# Antibody Fv designs against a DUF86 protein

A helix-borne tryptophan is the most distinctive residue of this site on the DUF86 domain-containing protein of Cruoricaptor ignavus. The binder is an antibody Fv. All structures and binding effects here are computed estimates that only experiment could confirm.

Target: MKPEDEARLQHILDSADKILEIYSEVDFRKFSEDWRSQDLMIRHFEIIGEAAKHLSEELRNEYDDVEWRAVMGMRNLLIHQYFEVDVATVWNTVSWDLKPFKQKIEGILAKENKA

Starting Fv: VH: EVQLQQSGADLVKPGASVKLSCTASGFTSIIPLFHWVKQRPEQGLEWIGRIYPEQEYTKYDPKFQGKATITTDTSSNTAYLQLSSLTSEDTAVYYCASGSSFFNFSFDYWGQGTSVTVSS VL: DIQMTQSPASLSASVGETVTITCRASGNTYDAFAWYQQKQGKSPQLLVYSADNLADGVPSRFSGSGSGTQYSLKINSLQPEDFGSYYCQHYWRIRVTFGGGTKLEIK

Structure prediction before any mutation:
Amino acid sequence: MKPEDEARLQHILDSADKILEIYSEVDFRKFSEDWRSQDLMIRHFEIIGEAAKHLSEELRNEYDDVEWRAVMGMRNLLIHQYFEVDVATVWNTVSWDLKPFKQKIEGILAKENKA
Amino acid sequence: EVQLQQSGADLVKPGASVKLSCTASGFTSIIPLFHWVKQRPEQGLEWIGRIYPEQEYTKYDPKFQGKATITTDTSSNTAYLQLSSLTSEDTAVYYCASGSSFFNFSFDYWGQGTSVTVSS
Amino acid sequence: DIQMTQSPASLSASVGETVTITCRASGNTYDAFAWYQQKQGKSPQLLVYSADNLADGVPSRFSGSGSGTQYSLKINSLQPEDFGSYYCQHYWRIRVTFGGGTKLEIK
């Protein structure tokens, strides 16, 4: 595995863990009232998308059970710049998409490190 | 197999209300999101709104505020669309829809549609 | 809000021809963009998501393209089962708007 790919996969896991930390510390009602937690989650989703974008084509093609294009594009759906944030979408993305995705990334690192 | 099963056709009078249902099956957990879409005869698709069942959080297209009410019953994995003060403009097929992920917001799954006819 | 202009409203073509359907958005949709096919009397079906990703089971003769404010659906070598209506959709910032539709008819 290329060193750049390994570093980017680790950045993905680090940001996923930060999102999950926030998710574990609040419930939805508290999250919906706390713009700081919302912004932190969205920022880390953005970091994940950018890191996935810079993974090699070879790695992404080998592990095509991951929806890489969707991951790379998710920042465009979650941007909390000058407009309203759909807090329910951000919240549900953690349990519905992020947790399974994190497990797949961990699996890639485990498999590639044994080679 | 993921399926969205909708309630049967309705014939209703002007001024009445109707409540449509959409039940999801084949998911491993409670479906996180339902959408409702309107299609008038020989017309295009119009998004009505969505509901996040676990949070009971709704969003509506402004055109449907006051006309449509979306609710849910998470125990039966069912969403409802209530339409009030019916007029001939409400005669349409109504679809429920959902997606496979929040990484994109496309509609992978569609119900079969429910026809509502408003006539005197 | 972002307005969608889909063109043409109707299109006649023969089996084996290549057709292109376009959508113009009044503002940037950042590739949060999808295409659907609806056959007569049936529910819509997803063809393309995120501007250029084919949904599972969609034939490779379909392709999506575009960015910013202009998006296209191309159908190479039309088959008899491709006739029907087509709709574009944007979902940027989780707002949903459909285009007016294109009816593709056999010539």

Numbering runs sequentially along each chain, without an antibody numbering scheme. Binder residues are marked VH or VL, and unmarked residues belong to the target. Each design is built on the reference, the best design so far, which is initially the starting Fv.

Design 1. Here VH Y57W sharply lowers predicted binding. In CDR-H2, VH Tyr57 rests against Phe28, Val87 and Ala88, but with tryptophan the complex cannot be modelled reliably. The larger double ring may not fit this surface.

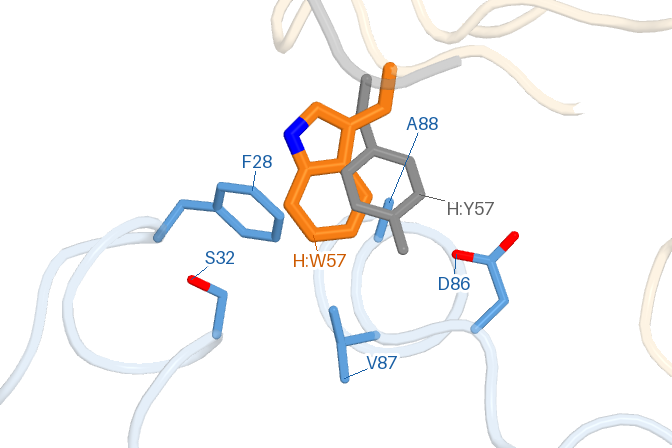
VH Y57W beside Phe28, Val87 and Ala88, with the old side chain gray, the new one orange and target residues blue. Each close-up shows one of several predicted models, with close polar atoms joined by dashes; some don't hold up in repeat predictions, and the text doesn't count them.

Design 2. The complex bearing VH Y52V/VL D52R is predicted to be far looser than the reference. VH Tyr52 lies over Asp86, Ala88 and Thr89 and hydrogen-bonds to Asp86 and Thr89, while VL Asp52 in CDR-L2 forms a salt bridge with Arg69. The variant has no dependable pose. Valine lacks the ring and hydroxyl, and arginine would face a like charge, so either edit could be responsible.

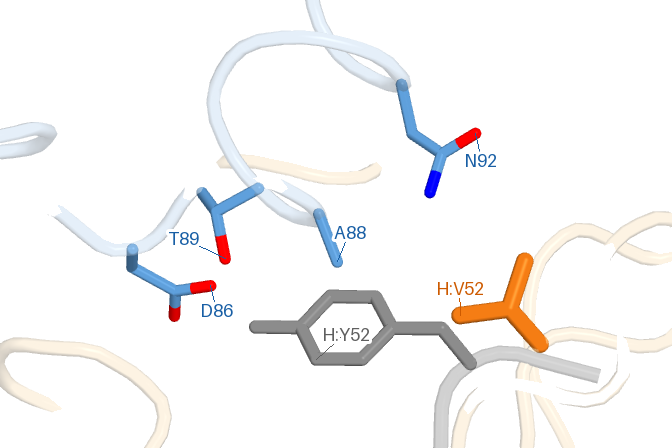
VH Y52V near Asp86, Ala88, Thr89 and Asn92.

Design 3. The VH K59R/VH F102T/VL R93Y variant's modelled grip is about as tight as before. VH residue 59 switches its salt bridge from Glu84 to Asp86. In CDR-H3, VH Thr102 trades the ring's packing against Thr89, Asn92, Thr93 and Trp96 for hydrogen bonds to Thr93 and Asp97, keeping the backbone bond to Asp97. VL residue 93 leaves Phe83 for Gln81 and Glu84, hydrogen-bonding to the latter. Gains and losses may cancel, and the reference stays.

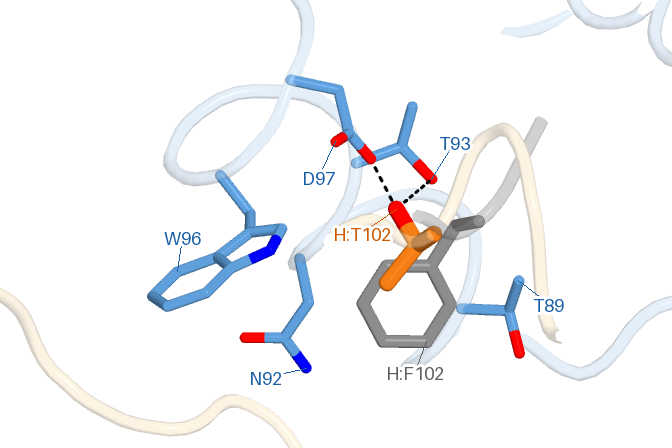
VH F102T among Thr89, Asn92, Thr93, Trp96 and Asp97.

Design 4. Against the reference, VH Y52R/VH N104L loses heavily on predicted affinity. The edits remove the tyrosine over Asp86, Ala88 and Thr89 and a CDR-H3 asparagine that only grazes Glu67 and Ala70. No trustworthy pose emerges. Arginine might seem suited to Asp86, but probably substitutes poorly for a flat ring, although the leucine could also be at fault.

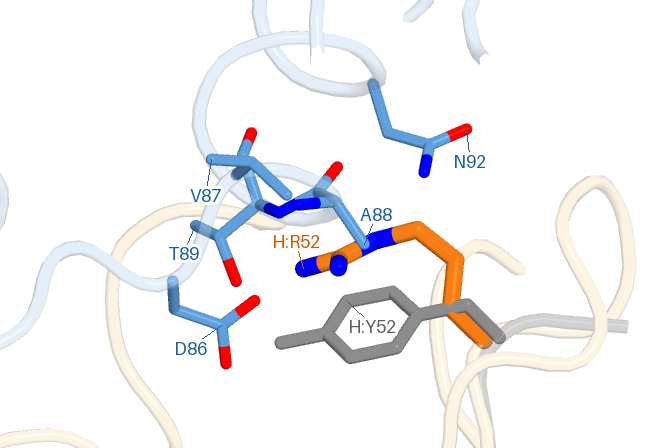
VH Y52R, laid onto the earlier design's pose, near Asp86, Ala88, Thr89 and Asn92.

Design 5. Computed binding strength for VL Y30L seems level with the reference. In CDR-L1, the tyrosine leans on Asn76, whereas leucine meets Leu77, His80 and Gln81. Elsewhere, VL Ala32 reaches Leu77 and VL Ile94 loses Asp86. A sizeable nonaromatic side chain apparently serves here too, but the edit is not kept.

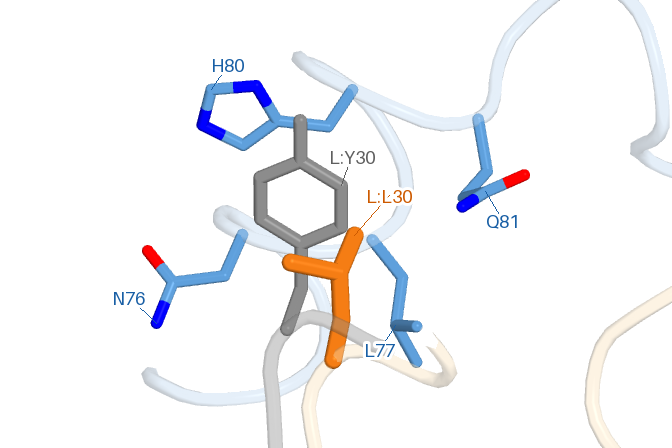
VL Y30L beside Asn76, Leu77, His80 and Gln81.

Design 6. Here VH Y57N/VH F103W raises predicted binding. VH Phe103 in CDR-H3 sits in a largely hydrophobic pocket between helices, against Ala70, Val71, Met74, Thr93 and Asp97. Tryptophan keeps these neighbours, reaches Phe45 and Phe101, and adds a backbone hydrogen bond to Asp97. VH Asn57 retains only Ala88 from the tyrosine's contacts, while VH Ser101 gains a hydrogen bond to Glu67. Fuller occupation of the pocket is the likely benefit, though neither edit is tested alone. This becomes the reference.

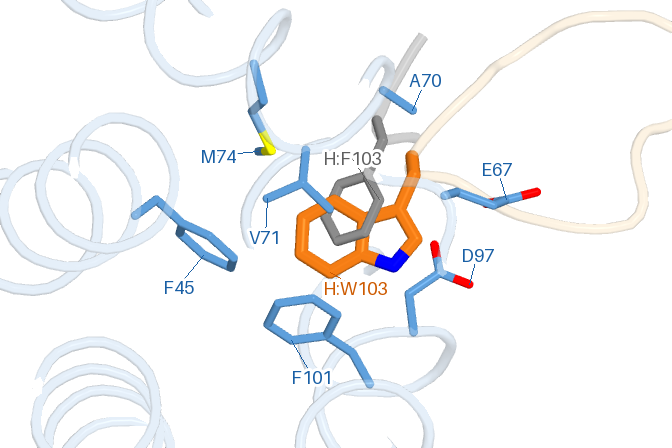
VH F103W with Phe45, Ala70, Val71, Met74, Asp97 and Phe101.

Design 7. The complex with VH R50K/VL Y30T is likely looser than the reference. Lysine preserves the CDR-H2 arginine's salt bridge to Asp86. VL Tyr30, which in this reference covers Asn76, Leu77 and His80, becomes a threonine that scarcely reaches them. The bond from VH Ser101 to Glu67 also goes. The short threonine is a plausible cause, but the lysine may contribute.

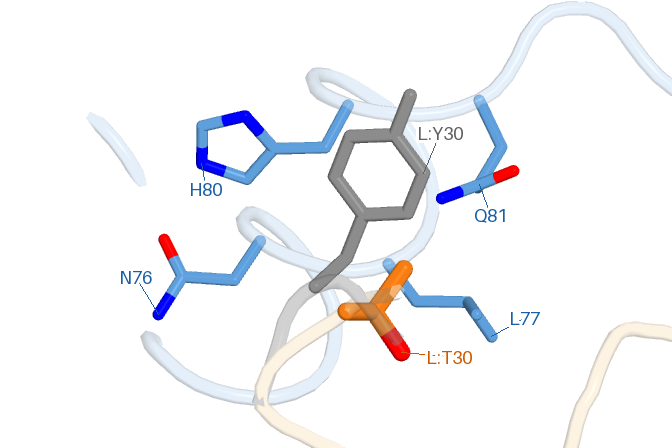
VL Y30T near Asn76, Leu77, His80 and Gln81, with the old binder laid onto the new pose.

Design 8. The VH S29G/VH Q55D/VH W103L variant's predicted grip is much looser than before. VH Ser29 in CDR-H1 only brushes Trp96, but VH Gln55 touches Phe28 and hydrogen-bonds to Asn92, and VH Trp103 fills the pocket. The model cannot place the variant with confidence. Leucine may leave the pocket underfilled, and the shorter, charged aspartate may not reproduce glutamine's contacts.

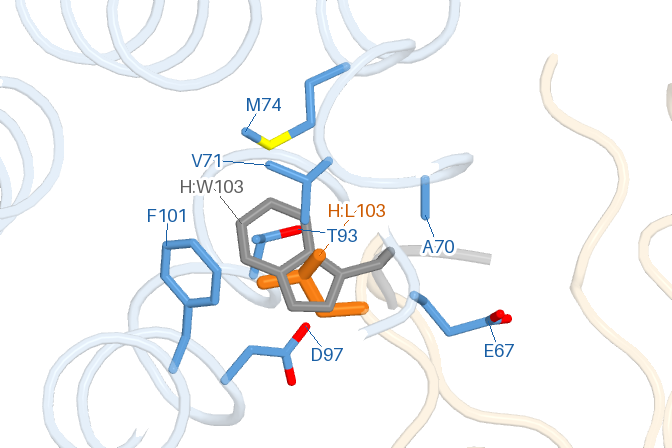
VH W103L with Ala70, Val71, Met74, Thr93, Asp97 and Phe101.

Design 9. Against the reference, VL D52E ties on predicted affinity. Both acids form a salt bridge with Arg69, although VL Asp31 and VL Ser50 lose their bonds to that arginine in the variant. The extra methylene seems to offer no net advantage, so aspartate stays.

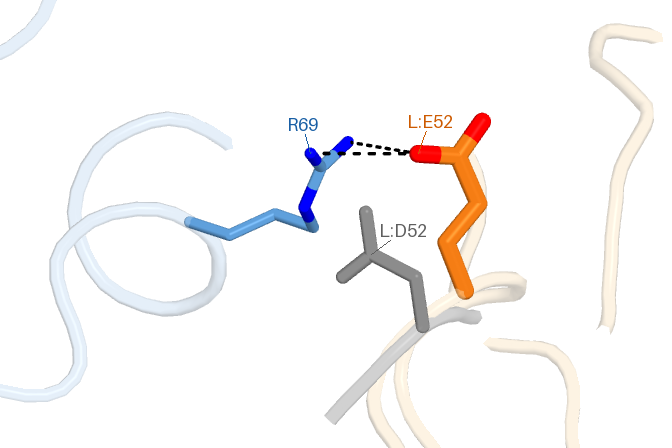
VL D52E facing Arg69.

Design 10. Binding for VH F105H is computed to be about level with the reference. The CDR-H3 phenylalanine rests on Thr89, while histidine makes only glancing contact with Thr89 and Thr93. That packing appears to matter little, and the reference is unchanged.

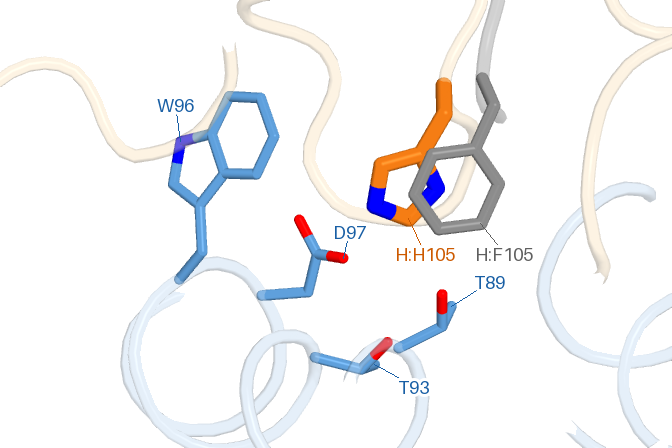
VH F105H near Thr89, Thr93, Trp96 and Asp97.

Design 11. Here VH I30L/VH F105Q/VL S50Y raises expected binding. VH residue 30 only skims Trp96 in either form, and VH Gln105 touches Thr89 more lightly than phenylalanine does. In CDR-L2, VL Ser50 contacts just Arg69, whereas tyrosine spreads across Arg69, Ala70, Gly73 and Leu77. The small alanine and glycine leave room for a ring against the helix, which probably explains the gain despite the lost salt bridge from VL Asp52 to Arg69. The edits are not separated, and all three enter the reference.

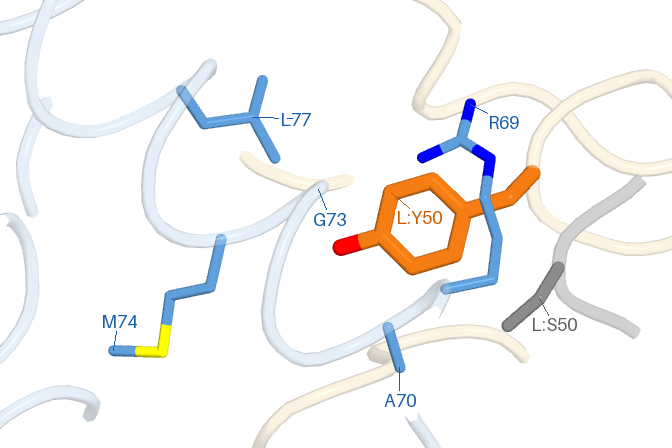
VL S50Y alongside Arg69, Ala70, Gly73 and Leu77.

Design 12. The complex bearing VH F102L is likely tighter than the reference. Phenylalanine lies against Asn92, Thr93, Trp96 and Asp97. Leucine keeps the packing with Asn92 and Thr93 and the backbone hydrogen bond to Asp97, while neighbouring VH Trp103 loses its own bond to Asp97. The contacts do not explain the improvement. This design becomes the reference.

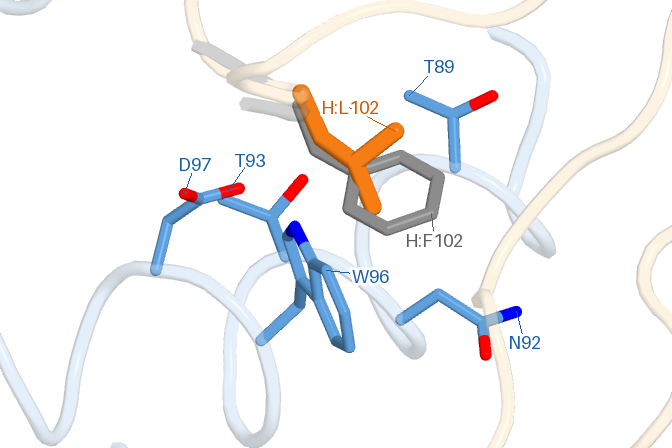
VH F102L among Asn92, Thr93, Trp96 and Asp97.

Design 13. The VH S100D/VH W103I/VL Y50S variant's modelled grip is far looser than before. VH Asp100 makes a backbone hydrogen bond to Trp96, where serine merely grazes Asp97. VH Ile103 contacts Ala70, Met74, Leu77 and Asp97 but misses Phe45, Val71, Leu98 and Phe101, and VL Ser50 hardly meets Arg69. Removing both rings probably outweighs the restored salt bridge from VL Asp52, and the added acid near Asp97 may also hurt.

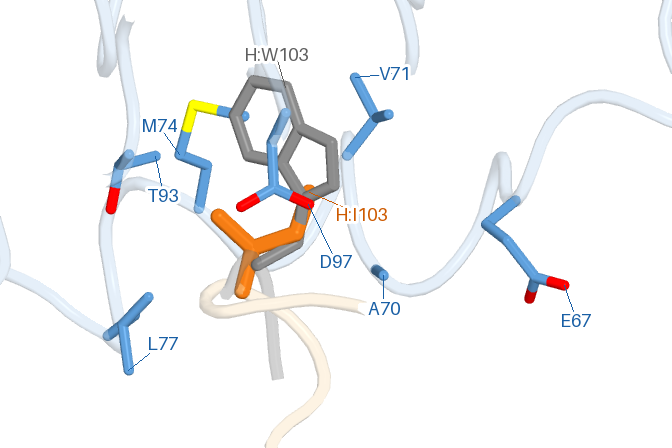
VH W103I with Ala70, Val71, Met74, Leu77 and Asp97.

Design 14. Against the reference, VH Y52L/VH W103H/VL Y30I loses by a wide margin on predicted affinity. The pose shifts, and VH His103 meets only Glu67, outside the tryptophan's pocket. VH Leu52 keeps Ala88 and Asn92 but loses Thr89 and its hydrogen bond. VL Ile30 touches Asn76, Leu77 and His80, without the tyrosine's Gln81 contact or backbone bond to Asn76. The smaller, polar histidine likely anchors poorly, though the other edits may share the cost.

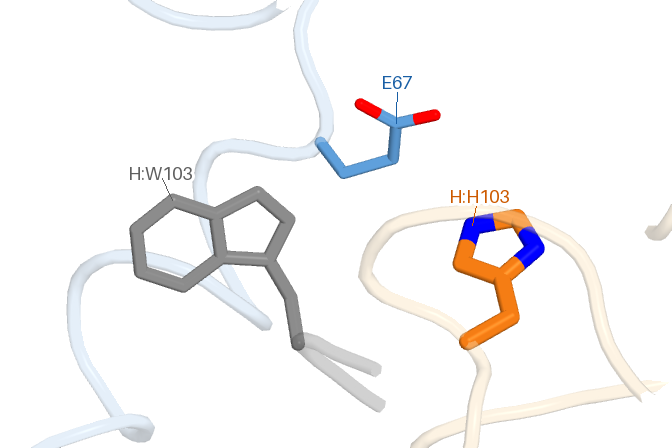
VH W103H near Glu67, with the old binder laid onto the new pose.

The best overall is design 12, carrying VH I30L/Y57N/F102L/F103W/F105Q and VL S50Y. Its interface is modelled with confidence, and it is predicted to bind far better than the starting Fv.

Final Fv: VH: EVQLQQSGADLVKPGASVKLSCTASGFTSLIPLFHWVKQRPEQGLEWIGRIYPEQENTKYDPKFQGKATITTDTSSNTAYLQLSSLTSEDTAVYYCASGSSLWNQSFDYWGQGTSVTVSS VL: DIQMTQSPASLSASVGETVTITCRASGNTYDAFAWYQQKQGKSPQLLVYYADNLADGVPSRFSGSGSGTQYSLKINSLQPEDFGSYYCQHYWRIRVTFGGGTKLEIK

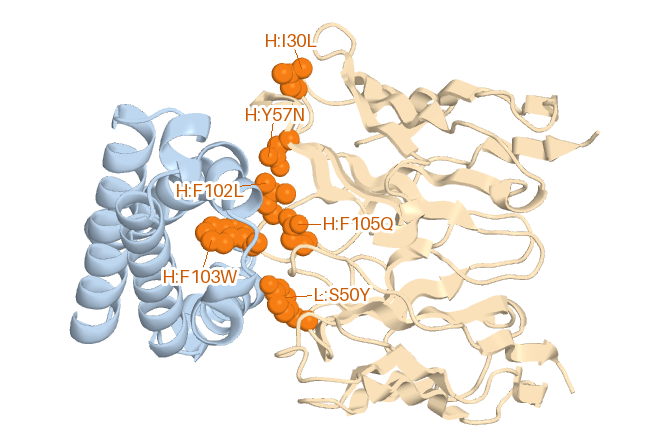
The final complex, with the target pale blue, the binder pale orange and side chains that differ from the start as orange spheres.

The predictions favor a large aromatic at VH 103, with tryptophan reaching Phe45 and Phe101, and a tyrosine at VL 50 over Ala70 and Gly73. They also favor keeping VH Tyr52 against Ala88 and Thr89, since every design replacing it fares far worse. These preferences all rest on combined edits, whereas leucine over phenylalanine at VH 102 is shown in isolation.

Around this core, the favored design keeps VH Arg50 paired with Asp86 and VH Gln55 bonded to Asn92. VL 30 accepts tyrosine or leucine, VL 52 either acid, and VH 105 a polar side chain. The predictions argue against tryptophan at VH 57 and, less directly, against leucine, isoleucine or histidine at VH 103, threonine at VL 30, and a positive charge facing Arg69.